User: The target is dihydrofolate reductase from Eubacteriales. What site does this 86-residue minibinder cover?

Target sequence: MQEWIIIASADKNWGIGYKNKLLVKIPEDMKHVSAKTTGKVIVMGRKTLESFPGGRPLPNRTNVVLTTNVGYKVEGAVVVHSIQELMDELKDYDGEIYVFGGESIYRQLMPYCTKAYITRINKEFQADSFLPCLDEIDGWKLIKKGRWQTSREGIEYRFDEYIRSI

Starting binder: SEERDRRVLELSQAIYREFKAQVDAKKAKGVKDERIIDAAQGAIFVFIFNVFDFAAANPDTPFSDAFEDVIEGGWDLIDQLEALLQ

Folding the sequences together gives this model.
Amino acid sequence: MQEWIIIASADKNWGIGYKNKLLVKIPEDMKHVSAKTTGKVIVMGRKTLESFPGGRPLPNRTNVVLTTNVGYKVEGAVVVHSIQELMDELKDYDGEIYVFGGESIYRQLMPYCTKAYITRINKEFQADSFLPCLDEIDGWKLIKKGRWQTSREGIEYRFDEYIRSI
Amino acid sequence: SEERDRRVLELSQAIYREFKAQVDAKKAKGVKDERIIDAAQGAIFVFIFNVFDFAAANPDTPFSDAFEDVIEGGWDLIDQLEALLQ
């Protein structure tokens, strides 16, 4: 049984990135993301994987890149070129599949997702990439609202959970 | 166990110190070759995520703050390497 899950860190305006980089580095959030995704599947766009230092896949999880570039290859990741190919590649996988961004990937794969782990960052940054605001999408409900925590660098954040009713 | 976790932390700290020495050497030489910098960042990135994954798998460890310090140090090294390209 597969479960498709959005995982994202979003600022006050649901911004998730600027010029292919994270808006802010929050080590506590990186630990949270690692805990959710270790040993699982993550699905991302090419630009998201390229934004990692060295353009390298994240270790200890299955990295899947969805891109229309049929010539694109990256060592350590599975590359697929359509939603159908993505589904075929994962057809025998029994577990959690995390939709890891960017904006285009979130929009394409959101119809398949039934849960979201959203780290809310209590600051507004300059952003050119966004996650659709789940509070405004029919069927998505906030089921767990985290408590505001302060990172070691003074940024407020919280861990929210959403579920989608079919 | 606590003893296993301590040994992993000590190894992580030793690996971090080796990366720091390598970054310091690159800074001293004024290295600007993008391929050399990219390879160094990639190696540190893999190291950071292995420490993340260990800490996530052992949430009751008494060494959580120390692991976080190693991780933050690793990101600082990646940022220092990026600055060489600026």

Advisor: The site combines a target helix, bearing Pro27, Met30, Lys31 and Ser34, with neighboring loops. On binder helix 2, Phe45 and Phe49 cover a nonpolar patch around target Leu58, while Asp53 pairs with target Arg61. On helix 3, Trp75 rests against target Lys25, Met30 and Pro53, and acidic side chains meet target Lys25 and Arg152. All structures and outcomes here are computed, with nothing measured in a laboratory.

User: Each step is compared with the parent sequence, the best design so far. What do Ala43Asp and Phe49Trp do together?

Advisor: They are expected to reduce affinity, so the parent sequence stays. In helix 2, Ala43 grazes target Arg56, and Phe49 lies against target Met30, Leu58, Pro59 and Arg61. The variant has no reliable placement on the target, and this step alone cannot separate the two changes.

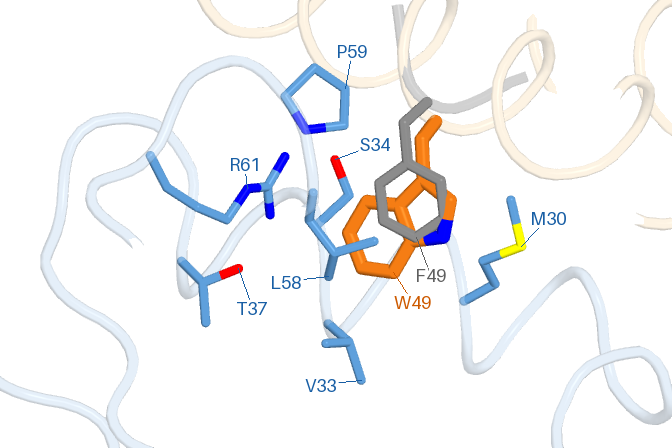
Phe49Trp is shown with the old side chain gray, the new one orange, and target residues including Met30, Leu58 and Arg61 blue. These views use one predicted model apiece and draw its polar contacts as dashes; the text counts only contacts that most of the models share.

User: What about Phe49Trp alone?

Advisor: This is expected to enhance affinity greatly, and it enters the parent sequence. The tryptophan keeps target Leu58, Pro59 and Arg61 and reaches Val33 in place of Met30, while binder Ala56 gains contact with target Ser34. The larger ring probably fills this patch better. That points to Ala43Asp as the liability in the previous pair.

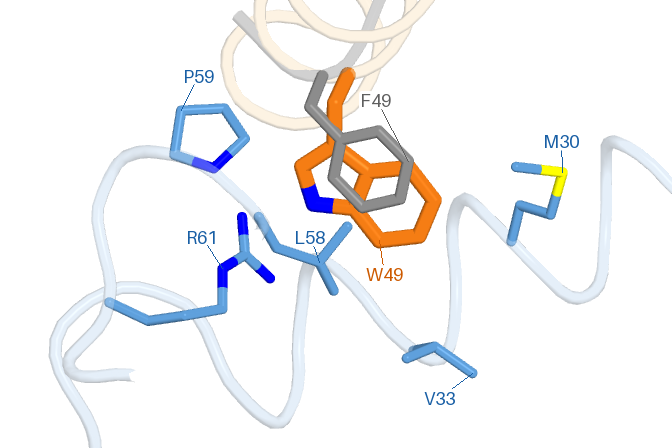
Phe49Trp is shown among target Met30, Val33, Leu58, Pro59 and Arg61.

User: How do Gly42Ile and Phe45Tyr fare?

Advisor: A large reduction in affinity is expected, and neither is kept. In helix 2, Gly42 skims target Pro53, Gly54 and Arg56, while Phe45 nestles against target Phe52, Pro53 and Leu58. No dependable arrangement emerges for the variant. Bulk at 42 could crowd the loop, or the tyrosine hydroxyl could suit its nonpolar surroundings poorly.

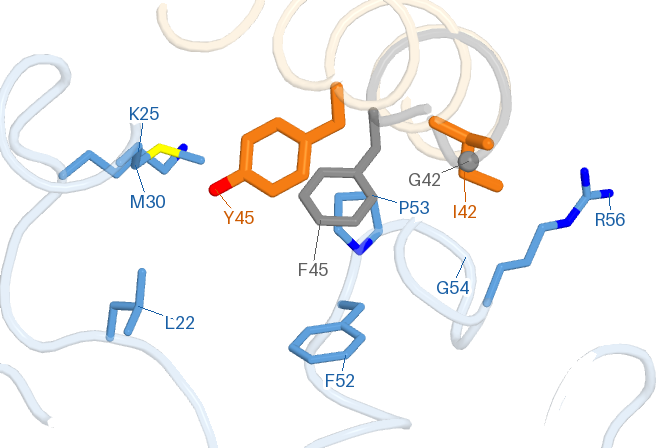
Gly42Ile and Phe45Tyr appear with target residues including Phe52, Pro53, Gly54 and Arg56.

User: And Val46Tyr?

Advisor: It is expected to reduce affinity, so valine stays. This helix 2 valine touches target Arg56 and Pro59, whereas tyrosine retains only Pro59. Binder Phe52 also loses target Pro27, and binder Glu68 loses its salt bridge to target Arg152, suggesting that the big ring shifts the binder.

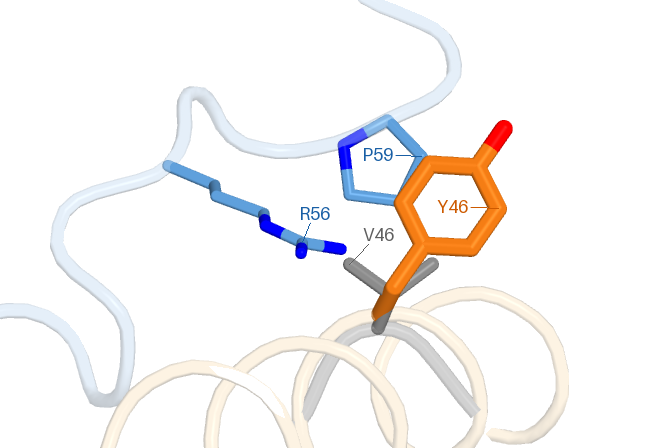
Val46Tyr is drawn beside target Arg56 and Pro59.

User: What happens with Asp65Tyr?

Advisor: Affinity is expected to fall sharply, and the change is dropped. Either side chain at this helix 3 position only brushes target Arg152. Binder Glu82 gains a salt bridge to target Lys21, while binder Ala56 loses target Ser34. Removing negative charge near the arginine may matter, but the contacts do not explain so large an effect.

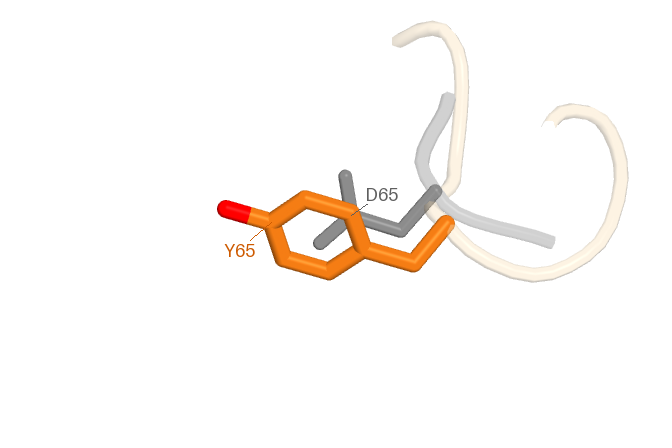
Asp65Tyr is shown with no target residue close enough to draw.

User: What does Gly42Asn do?

Advisor: It is expected to reduce affinity greatly, so glycine remains. The light contact with target Pro53, Gly54 and Arg56 gives way to a complex that cannot be modelled with confidence. With position 42 changed alone, the likely reading is that helix 2 passes too close to this loop to fit such a side chain.

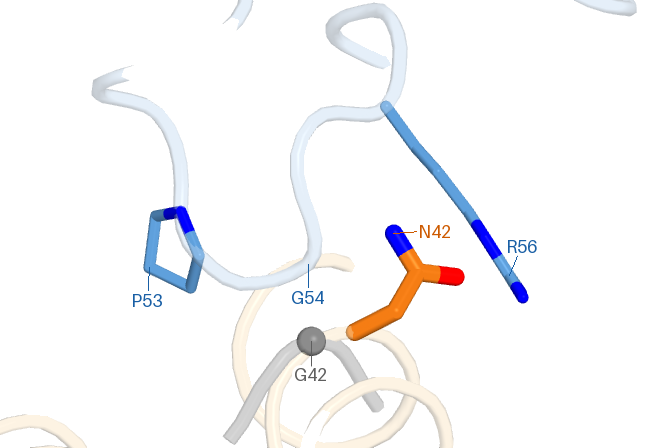
Gly42Asn appears beside target Pro53, Gly54 and Arg56.

User: How about Asn50Gln?

Advisor: Reduced affinity is expected, and the parent sequence stands. Asn50, in helix 2, hydrogen bonds to target Asn60. Glutamine keeps that bond and adds contact with target Pro59, so the contacts show no obvious loss. Perhaps the longer, more flexible side chain costs more to hold in place.

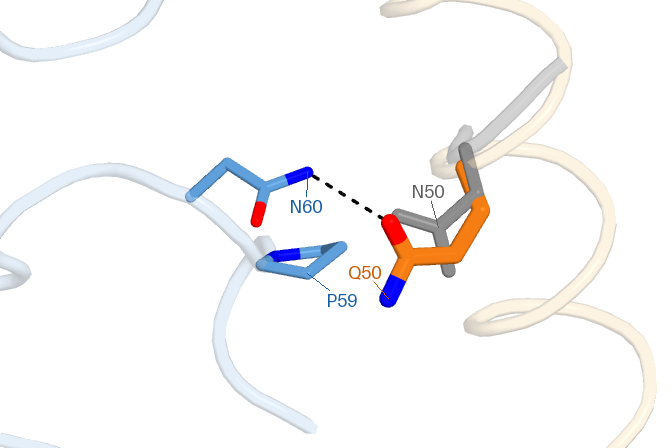
Asn50Gln is shown with target Pro59 and Asn60.

User: What comes of Asp38Arg with Glu68Thr?

Advisor: The pair is expected to enhance affinity, and both are carried forward. Position 38, in helix 2, only grazes target Gly54 before and after. In helix 3, Glu68 forms a salt bridge with target Arg152 but also sits near the like charge of target Glu28. Threonine gives up the bridge and rests against target Pro27 and Arg152, while binder Ala55 gains target Lys31. Relief of repulsion is plausible, though neither change can be credited alone.

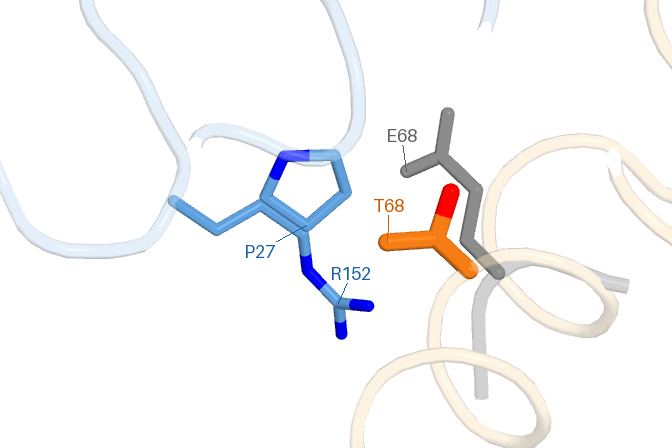
Glu68Thr is drawn with target Pro27 and Arg152.

User: And Trp49Asp?

Advisor: This is expected to reduce affinity severely, so tryptophan is retained. In the parent sequence its ring spans target Val33, Ser34, Leu58, Pro59 and Arg61, and the variant finds no convincing placement. Aspartate probably leaves that space unfilled and puts a charge against nonpolar groups, which the nearby arginine seems unable to offset.

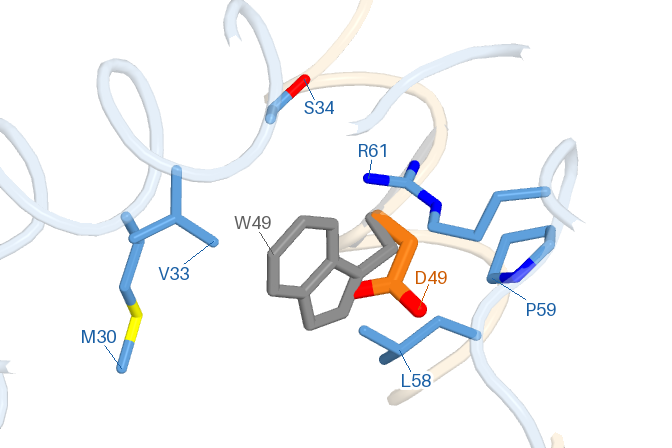
Trp49Asp is laid onto the earlier design's pose, with target residues including Val33, Leu58 and Arg61.

User: What about Trp49Thr with Glu72Tyr?

Advisor: Together they are expected to reduce affinity, and both are set aside. Thr49 keeps only target Pro59 from the tryptophan's broad footprint, and binder Ala56 loses target Ser34. In helix 3, Tyr72 gives up the glutamate's salt bridge to target Arg152 but still touches it and Pro27. It also replaces a like-charge approach to target Glu153 with packing and hydrogen bonds to target Glu28. The loss at 49 may outweigh these gains, but the effects are not separated.

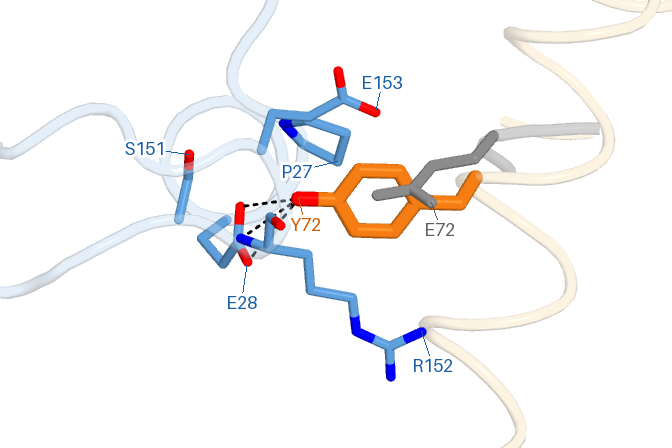
Glu72Tyr appears with target Pro27, Glu28, Ser151, Arg152 and Glu153.

User: How do Gly42Gln and Asp53Ser turn out?

Advisor: The expected result is a steep drop in affinity, leaving the parent sequence as it is. Gly42 lies close to the loop around target Gly54. Asp53, further along helix 2, hydrogen bonds to target Ser34, Thr38 and Asn60 and forms a salt bridge with Arg61. The variant's position is uncertain. Short, neutral serine is unlikely to sustain that network, but crowding at 42 could account for the result by itself.

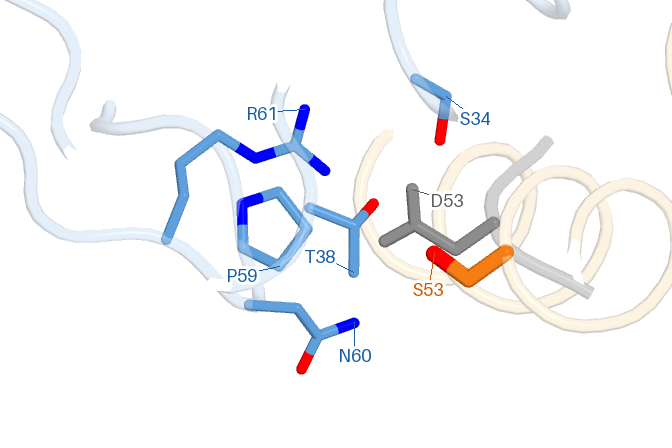
Asp53Ser is shown among target Ser34, Thr38, Pro59, Asn60 and Arg61.

User: What do Ala39Arg and Ser64Ala do?

Advisor: They are expected to leave affinity about the same and are not adopted. Neither residue at 39, in helix 2, makes lasting contact with the target. Ala64, in helix 3, loses the serine's hydrogen bond to target Lys31. That bond seems dispensable, unless the other change compensates.

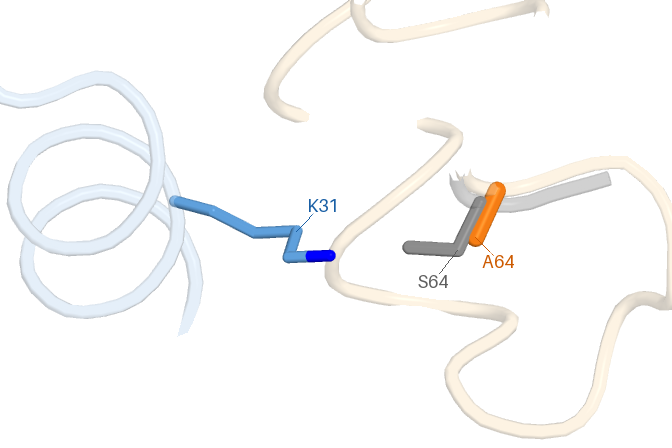
Ser64Ala is drawn beside target Lys31.

User: And Ala56Gly?

Advisor: Little difference in affinity is expected, so alanine stays. It touches target Ser34 and Ala35 from helix 2, whereas glycine only brushes target Lys31. Meanwhile, binder Asp65 gains a backbone hydrogen bond and a salt bridge with target Arg152, which may balance the lost packing.

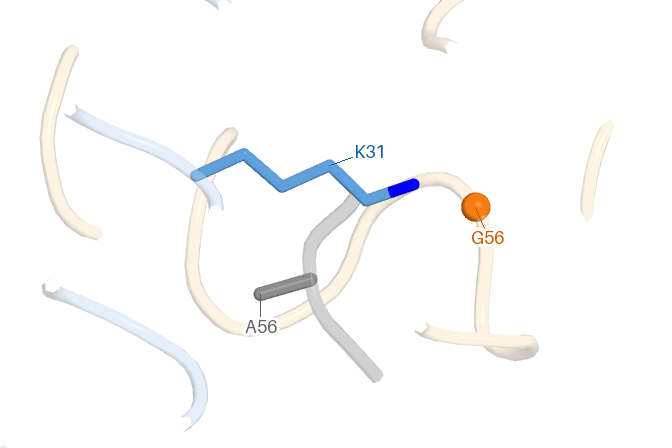
Ala56Gly is shown near target Lys31, with the old binder laid onto the new pose.

User: What is the effect of Phe52Val in the binder?

Advisor: It is expected to enhance affinity substantially, and it joins the parent sequence. The phenylalanine, in helix 2, contacts target Pro27, Met30 and Lys31, and valine keeps the latter two. Binder Ala56 trades target Ser34 for Lys31, and binder Asp65 gains a backbone hydrogen bond and a salt bridge with target Arg152. A smaller nonpolar side chain may let the binder settle better against the target helix. The same Asp65 contacts appear with Ala56Gly, so they may not be the whole explanation.

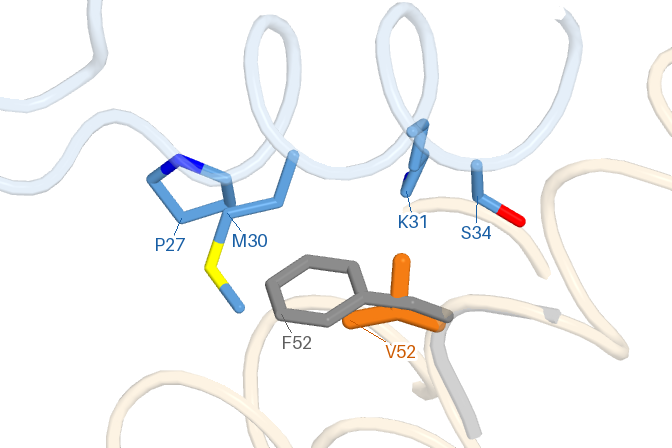
Phe52Val appears with target Pro27, Met30, Lys31 and Ser34.

User: How does Thr68Asn compare?

Advisor: Affinity is expected to hold roughly steady, and threonine remains. Both residues touch target Pro27 and Arg152 and hydrogen bond to Lys31. Asparagine adds a bond to target Glu28, and binder Glu72 gains packing against Arg152. However, the salt bridges from binder Asp65 to target Arg152 and from binder Asp79 to target Lys25 disappear, so gains and losses may cancel.

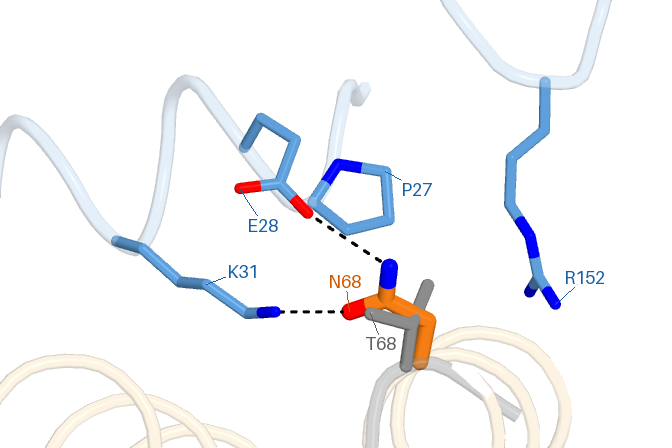
Thr68Asn is shown with target Pro27, Glu28, Lys31 and Arg152.

User: What about Ile78Val with Asp79Ser?

Advisor: These are expected to reduce affinity greatly, and neither is kept. In helix 3, Ile78 leans on target Pro53 and Asp79 pairs with target Lys25, but neither replacement holds a steady contact. Binder Val46 also loses target Pro59, and binder Ala56 and Ser64 lose target Lys31. This end of the helix may brace the wider interface, though each change's share is unknown.

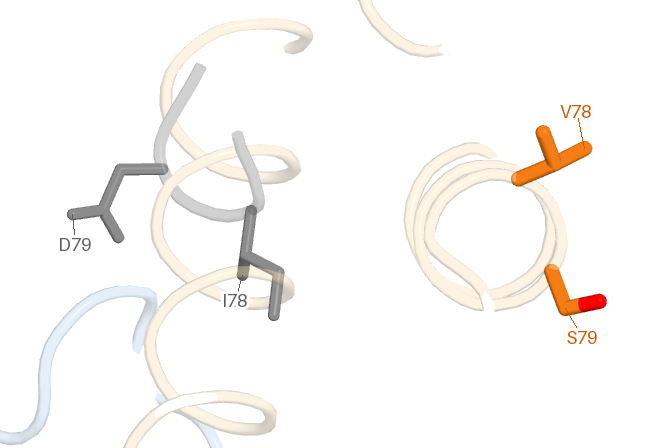
Ile78Val and Asp79Ser are shown with the old binder laid onto the new pose and no target residue near enough to draw.

User: Which design is best overall, and what does this target want from a binder?

Advisor: The best carries Asp38Arg, Phe49Trp, Phe52Val and Glu68Thr. It is expected to have much higher affinity than the starting binder, and its interface is modelled with confidence.

Final binder: SEERDRRVLELSQAIYREFKAQVDAKKAKGVKDERIIRAAQGAIFVFIWNVVDFAAANPDTPFSDAFTDVIEGGWDLIDQLEALLQ

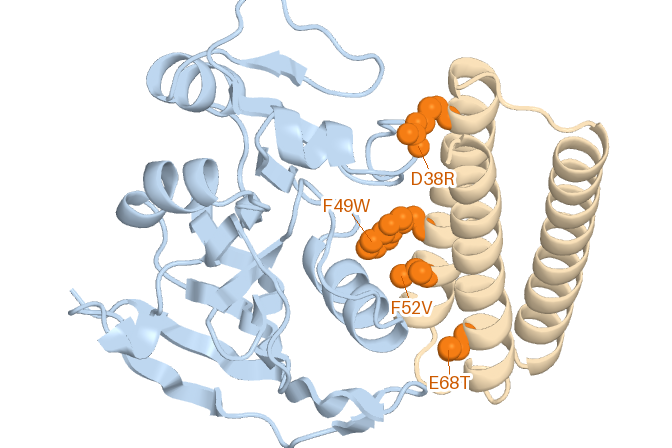
The whole final complex is shown with the target pale blue, the binder pale orange, and side chains that differ from the start as orange spheres.

The predictions favor a nonpolar face on binder helix 2 with closely matched sizes: tryptophan at 49 against target Val33, Leu58 and Pro59, compact valines at 46 and 52, and glycine at 42 beside the target loop. Asparagine is preferred to glutamine at 50, facing target Asn60. Binder Phe45 supplies aromatic packing and Asp53 a polar network around target Arg61, although neither is varied alone.

On helix 3, the favored design has a small, neutral polar residue at 68, acidic residues at 65, 69 and 72 around target Arg152, and Asp79 facing target Lys25. Binder Trp75 and Ile78 cover target Pro53.

The predictions argue against bulk at binder position 42, aspartate at 43, tyrosine at 46 or 65, small polar residues at 49, and shortening 78 and 79 together.